Side-chain swaps in a minibinder against DNA polymerase III subunit chi

The starting design is a 71-residue minibinder that lays two helices against DNA polymerase III subunit chi from Novosphingopyxis. All structures and binding outcomes here are computed, so experiments might show something different.

Target sequence: MPQVDFYQLTRDPAAAILPVLVQKSLAEGHRVYIAHASEEARDALSEALWNASPESFLAHGEVGSCDEAAQPVLLGSGVIGGNGAQYCAIADGDWREGVDGYQRIFFLFEPDKIEGARAAWKALSAREGWQCHYWKQDGRRWTRAAGSAPLATRVRGR

Starting binder: SIEQIIARLERQLQKIAEEAEKGGNSEESKVQLESFIRRIEKIIERNDLSEKSYEELKEIERQAKKLLKRL

Predicted complex (target, then binder):
């Protein structure tokens, strides 16, 4: 039953948020796959992982250039990689199908992708067995703007 | 700057070495070192480096590989 967290990026780019999400996911014992279609953007995300703290970094690999099965974090242009990730981060704001095997999906999108994100929200919130949360950045805080119940709950008795 | 990147790499390698010495998870340390070495190779490939910077990066890489062999 996937949980999708929609992050509307207004103040901070994906590169500023993603290391925190990854760090929390790894602390829970979950591997992460990061999807972005642009190589230039994947390089920027990788740099953010390398610079996660002054003396440390979040170890990661890129699809096609590492032993993927060994990676706690893996970046690529597709939706599934070879690291057995339980969590996925879609970092380019373009919702992709084929992700129903993940336990949790972080969907990060900038304002220019808001219409596509709204369409994805509508489709996913209606989908049986899916749970969606919508987050907005208010100053320096992320606040929950909306949530959905699983579709099975809402369609039962109709 | 490349000098700031090199200084950060030195600190990061020292942190990995300290964690490995404390008896930390050697598999986790191996993954960190392999990722670190790949980053150094990428920096060398994508930048026009002075002879000094190139040699500093290669020395850091050599030290990382040496530590990796001991794990």
């Amino acid at each position: 039953m996937p949980q999708v967290d929609f992050y509307q990026l207004t103040r901070d780019p994906a590169a500023a948020i993603l290391p925190v999400l990854v760090q929390k996911s790894l602390a829970e014992g979950h591997r992460v796959y990061i999807a972005h279609a642009s190589e230039e953007a994947r390089d920027a995300l990788s740099e953010a992982l390398w610079n996660a703290s002054p003396e440390s970094f979040l170890a990661h690999g890129e699809v096609g250039s590492c032993d993927e099965a060994a990676q706690p974090v893996l970046l690529g242009s597709g939706v599934i990689g070879g690291n057995g990730a339980q969590y996925c981060a879609i970092a380019d704001g373009d919702w992709r199908e084929g992700v129903d095997g993940y336990q949790r999906i972080f969907f990060l999108f900038e304002p220019d992708k808001i219409e596509g994100a709204r369409a994805a929200w509508k489709a996913l919130s209606a989908r049986e067995g899916w749970q969606c949360h919508y987050w907005k950045q208010d100053g320096r805080r992320w606040t929950r703007a909306a949530g959905s119940a699983p579709l099975a709950t809402r369609v039962r008795g109709r | 700057s490349i000098e700031q990147i090199i200084a950060r790499l030195e600190r990061q390698l020292q942190k990995i070495a300290e964690e490995a010495e404390k008896g930390g998870n050697s598999e986790e340390s191996k993954v960190q070192l392999e990722s670190f070495i790949r980053r150094i190779e990428k920096i060398i490939e994508r930048n026009d480096l002075s002879e000094k910077s190139y040699e500093e990066l290669k020395e850091i890489e050599r030290q990382a590989k040496k530590l990796l062999k001991r794990l």

On binder helix 1, R8 hydrogen-bonds to target N51 and the S53 backbone. Binder Q12 and I16 join Q32 and F36 from helix 2 around target F57. Helix 2 also follows the target loop through A59 and H60, and presents R39, K42 and R46 to the target's acidic E39, D43, E47 and E62. Each design is built on the best so far, the template, and compared with it.

1. L9I+R39K. Binder L9 has no lasting target contact, while R39 pairs with target E47 and leans on W50. Computationally, this design binds less well than the template, which stays. I9 grazes target W50 and K39 keeps the arginine's partners, so the contacts don't explain the loss.

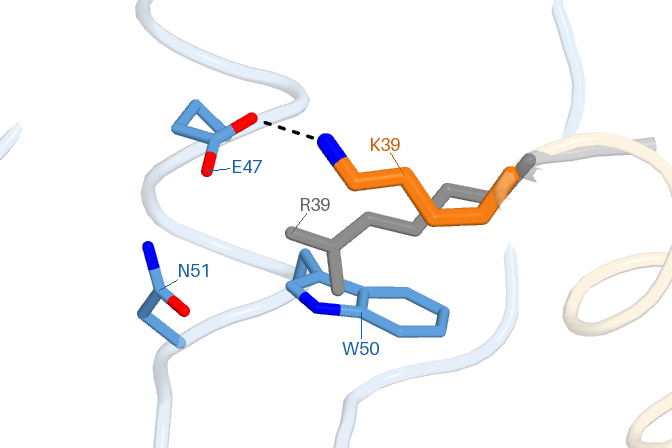
R39K beside target E47, W50 and N51, with the old side chain gray, the new one orange and target residues blue. Throughout, dashed lines are the polar contacts of just the one model drawn; some don't hold up in repeat predictions, and the text doesn't count them.

2. R8S+K15R. On helix 1, R8 bonds to target N51 and the S53 backbone, and K15 only brushes target E55. The interaction is predicted to be disfavoured, and both swaps are dropped. R15 forms a salt bridge with target E55, but S8 holds nothing, and binder Q12 and R46 lose their links to target S56 and E39, respectively. Serine is probably too short to reach the loop.

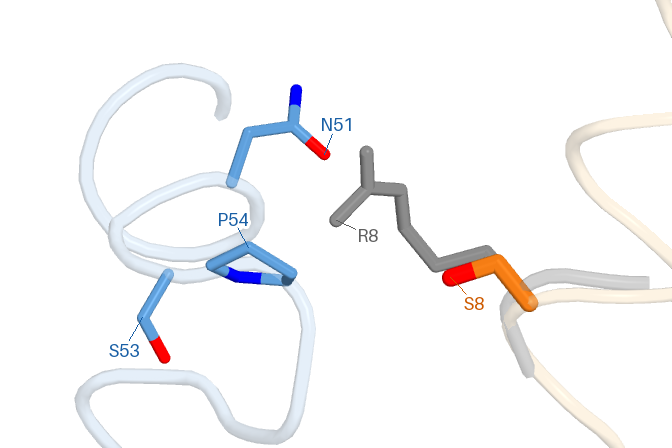
R8S with target N51, S53 and P54.

3. E3P+E45R. Neither glutamate, one on each binder helix, engages the target. The computed verdict is improved binding, and this becomes the template. P3 and R45 make no stable contacts either, so the interface offers no explanation. Shedding negative charge might suit an acidic target surface.

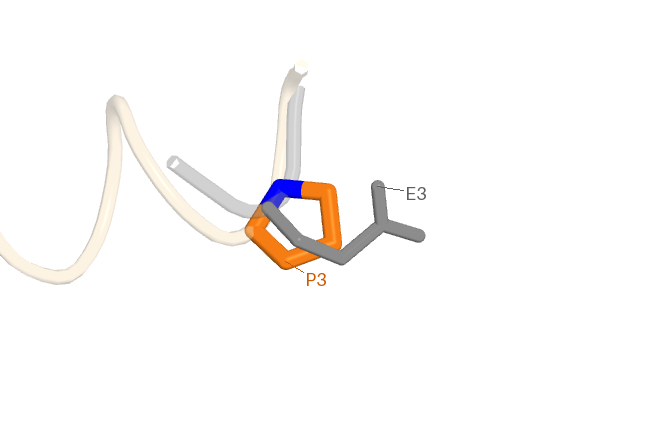
E3P, with no target residue near enough to draw.

4. R8K+R11N+S35W. Binder R8 meets target N51 and S53, and R11 skims P54 and E55. On helix 2, S35 sits against target A59 and bonds to the H60 backbone. After these swaps, predicted affinity is far lower, and the template stands. The binder cannot be placed reliably. Tryptophan may be too bulky here, though the other swaps could share the blame.

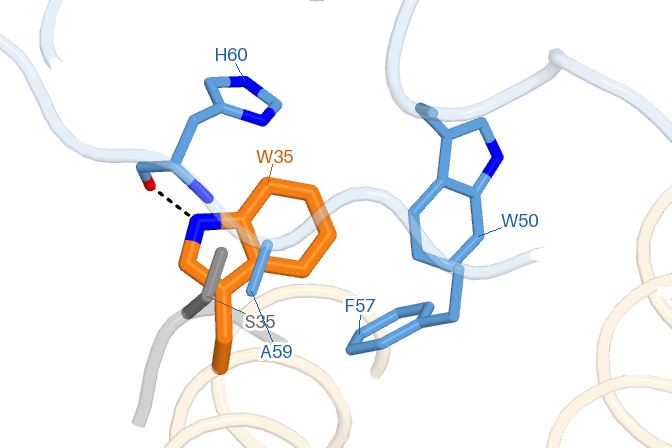
S35W with target W50, F57, A59 and H60.

5. P3E+F36L+I37M. Of these binder residues, only F36 on helix 2 has a steady partner, target F57. Modelled binding comes out level with the template, which is kept. L36 leaves F57 and just reaches target W50, E3 and M37 stay unengaged, and binder R8 adds a bond to the target P54 backbone. Neither P3 nor the F36 ring seems essential in this combination.

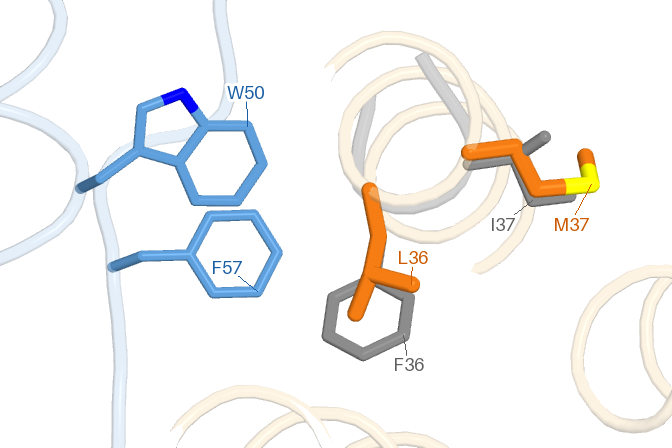
F36L and I37M with target W50 and F57.

6. I5D+S35F. I5 on helix 1 makes no regular contact, while S35 lies against target A59 and bonds to the H60 backbone. The predicted consequence is better binding, and both swaps enter the template. F35 trades the hydrogen bond for packing among target W50, F57, A59 and H60. Binder D5, R8 and L9 now rest on W50 and Q12 bonds to its side chain, although R38 leaves target C66. The phenyl ring plausibly fills a largely nonpolar hollow, but its share cannot be separated from that of D5.

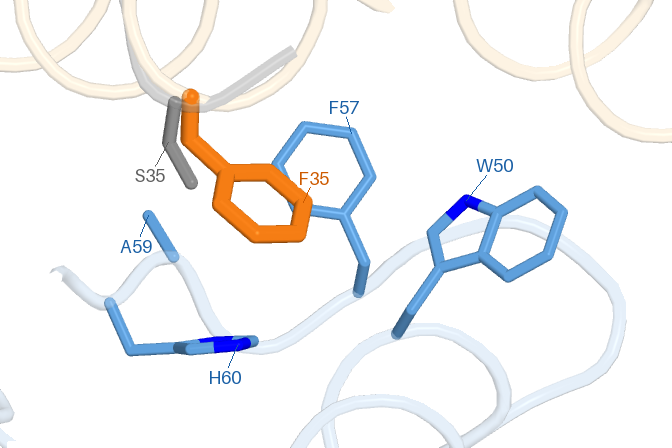
S35F with target W50, F57, A59 and H60.

7. R8Q+F35Y. Binder R8 engages target W50, N51 and S53, and F35 occupies the hollow beside W50. In the computation, this design binds far worse than the template and is discarded. No dependable arrangement emerges. The hollow may not accommodate tyrosine's polar hydroxyl, or the charge at binder position 8 may be missed.

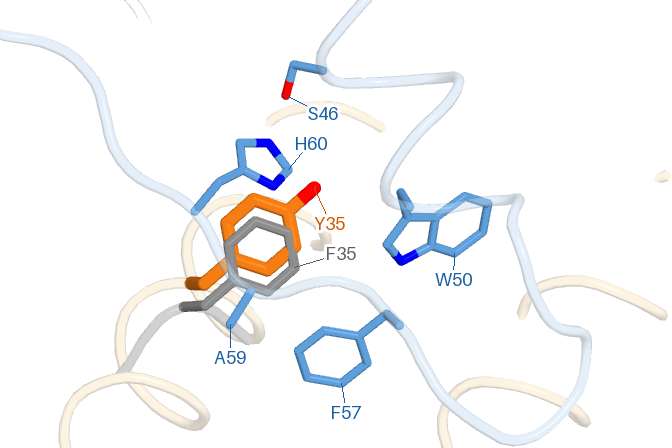
F35Y with target S46, W50, F57, A59 and H60.

8. F35W+K42R. On helix 2, F35 nestles among target W50, F57, A59 and H60, and K42 bridges target D43 and E62. Binding is expected to be strongly disfavoured, leaving the template in place. The complex is too uncertain to read contacts from. Since arginine keeps the charge and design 4 also carries W35, suspicion falls on the large indole, without proof.

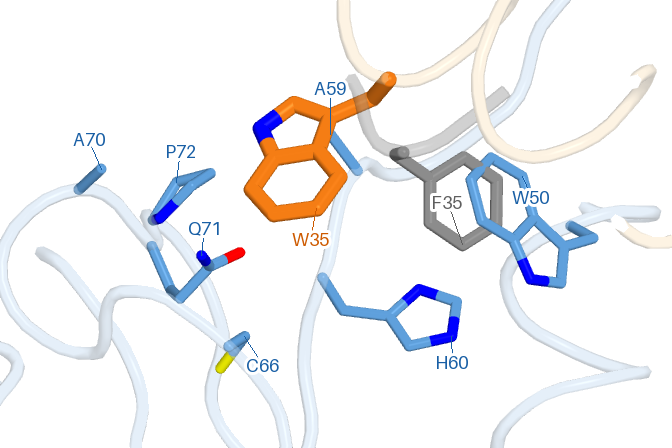
F35W with target W50, A59, H60 and nearby residues including Q71.

9. R38N+K42F. Binder R38 hydrogen-bonds to target Q71 and the H60 backbone, and K42, a turn along, pairs with target D43 and E62. The predicted verdict is much worse binding, so neither swap is kept. There is no trustworthy structure to inspect, but removing positive charges from this acidic surroundings is a likely cost.

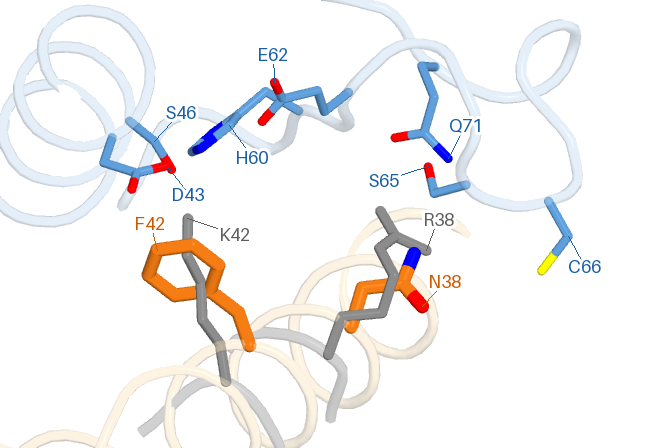
R38N and K42F with target residues including D43, H60, E62 and Q71.

10. V31T+Q32W. Early in helix 2, V31 rests on target P72 and Q32 on target F57. With these swaps, computed affinity is far lower, and the template is unchanged. T31 bonds to the target A70 backbone, W32 covers F57 and A59, and binder R8 gains a bond to the target W50 backbone. However, binder D5 leaves W50, Q12 loses its bond to that side chain, and K42 parts from target E62. The tryptophan may be levering the binder out of position.

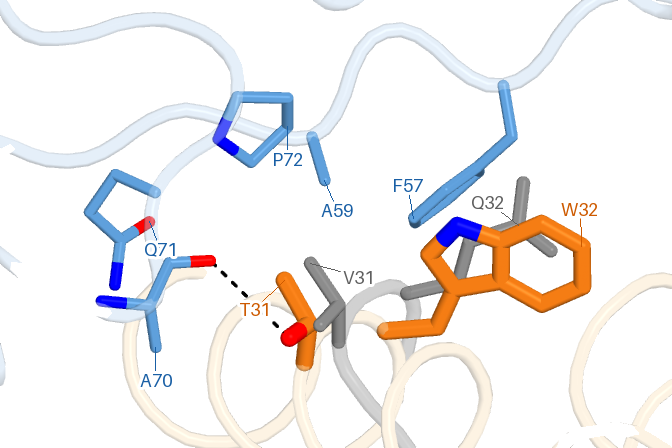
V31T and Q32W with target F57, A59, A70, Q71 and P72.

11. Q12V+Q32F. Both binder glutamines touch target F57, and Q12 also lies against and bonds to target W50. Modelled binding shows a loss, so the template holds. V12 reaches only F57, while F32 meets F57 and A59. Binder D5 and R8 find new hydrogen bonds, but R8 loses its bond to target N51, and I16 and V31 lift off target F57 and P72. Valine may be too short, or an aromatic at 32 may again disturb the fit.

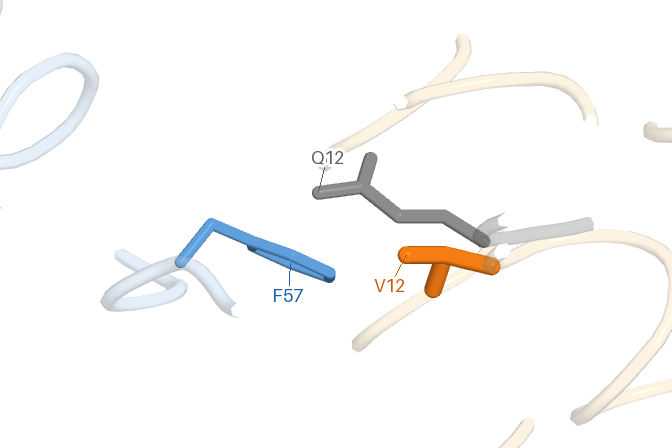
Q12V with target F57, the old binder laid onto the new pose.

12. R8M+F36Q+R38D. Binder R8 contacts target W50, N51 and S53, F36 touches target F57, and R38 bonds to target H60 and Q71. The predicted effect is a steep fall in binding, and the design is set aside. Its placement is unresolved. Methionine cannot donate arginine's hydrogen bonds, and the target's acids may repel aspartate, but no single swap can be blamed.

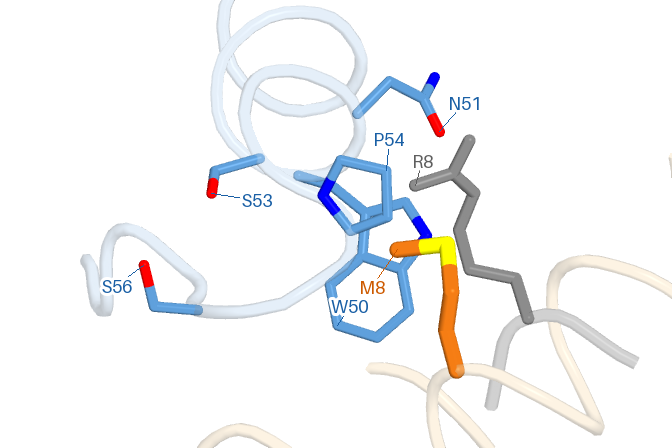
R8M with target W50, N51, S53, P54 and S56.

13. R8K+Q12L. On helix 1, both residues lie against target W50, with R8 bonding to N51 and S53, and Q12 to W50 itself. Computationally, this design binds about as well as the template, which is retained. K8 bonds to the backbone of target W50, S53 and S56, and L12 spans W50 and F57. Binder D5 gains a bond to W50 and R38 touches target C66, while I16 leaves F57. Unlike valine, leucine keeps the glutamine's reach, which may matter more than its polarity.

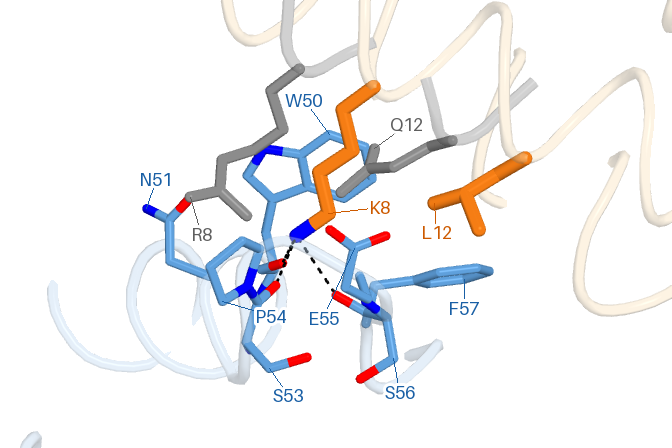
R8K and Q12L with target W50, N51 and S53 through F57.

14. E19D+E34D+R39K. Binder E19 and E34 lack steady partners. In this template, R39 bonds to target S46 and leans on W50. The interaction is predicted to be favoured, and all three swaps are carried forward. K39 keeps W50 and forms a salt bridge with target E47, D34 grazes target Q71, and D19 remains free. The bridge may help, but R39K also features in the loss in design 1, so context or the accompanying swaps probably matter.

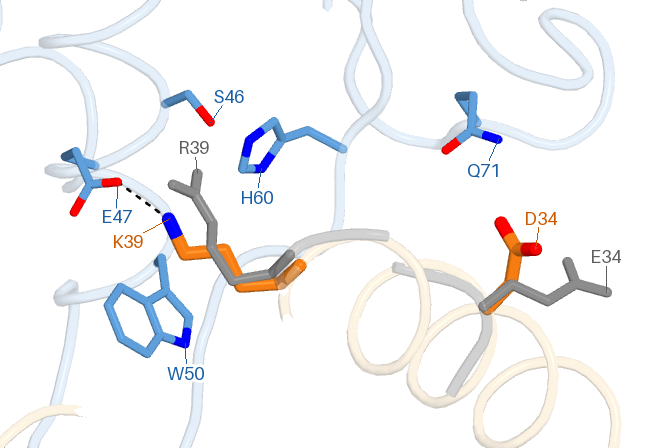
R39K and E34D with target S46, E47, W50, H60 and Q71.

15. Q32L+R38Q. Binder Q32 lies on target F57, and R38 bonds to target Q71 and the H60 backbone. The computed verdict is far weaker binding, and the template stays. L32 still meets F57, but Q38 loses those bonds and merely skims target S65 and C66. Helix 1 contacts also change: D5 and R8 gain hydrogen bonds, while Q12 comes off target W50. Losing the arginine looks the likelier cause.

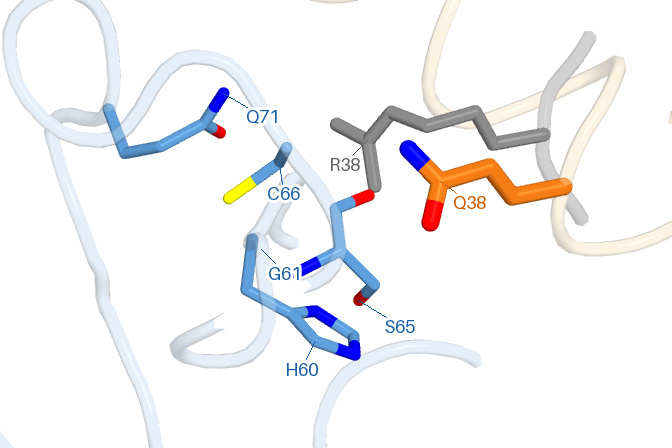
R38Q with target H60, G61, S65, C66 and Q71.

16. R38K+K42L. Binder R38 holds target H60 and Q71, and K42 pairs with target D43 and E62. Predicted binding shows a large loss, and the swaps are not adopted. No convincing bound arrangement is found. Leucine cannot form salt bridges, and lysine may not reproduce arginine's spread of hydrogen bonds, so either could be responsible.

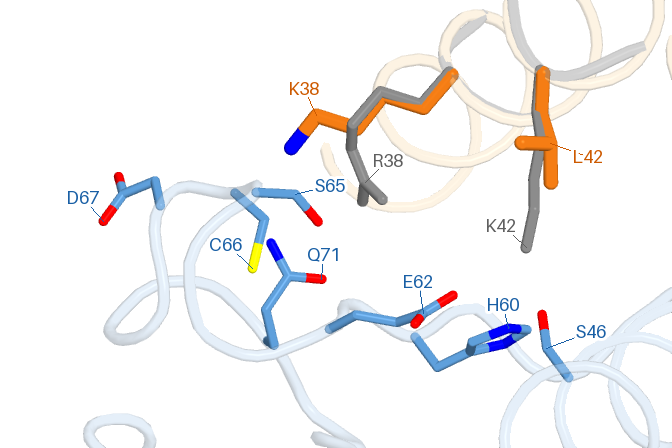
R38K and K42L laid onto the earlier design's pose, with target residues including H60, E62 and Q71.

The best overall is design 14, predicted to bind far better than the start, with a confidently modelled interface. It carries E3P+I5D+E19D+E34D+S35F+R39K+E45R.

Final binder: SIPQDIARLERQLQKIAEDAEKGGNSEESKVQLDFFIRKIEKIIRRNDLSEKSYEELKEIERQAKKLLKRL

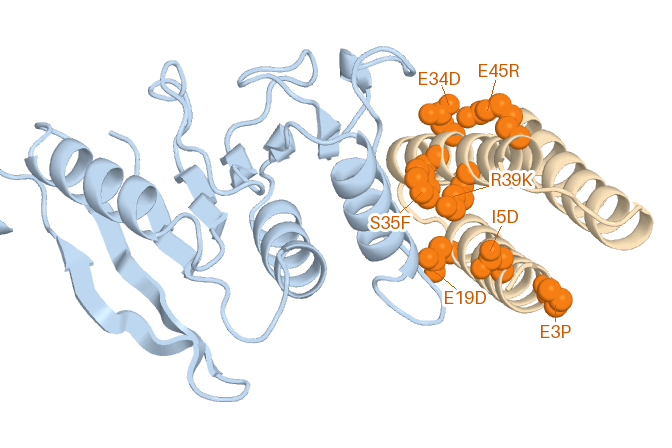
The whole final complex, with the target pale blue, the binder pale orange and side chains that differ from the start as orange spheres.

The predictions favour a binder that encloses target W50 and F57. Binder D5, R8, L9 and K39 line W50, while I16, Q32 and F36 line F57, and Q12 and F35 touch both. Phenylalanine is the preferred residue at 35. Position 8 seems to want a long, basic hydrogen-bond donor and position 12 enough reach for both rings, with lysine and leucine tolerated there as a pair.

Beside this patch, they favour a basic face on binder helix 2: arginine at 38 for target H60 and Q71, lysine at 42 for target D43 and E62, and positive residues at 39 and 46 for target E47 and D43. The binder changes to avoid are replacing R38 or K42, tyrosine or tryptophan at 35, aromatics at 32, valine at 12 and uncharged residues at 8. Each appears only alongside other swaps, so these cautions remain inferences.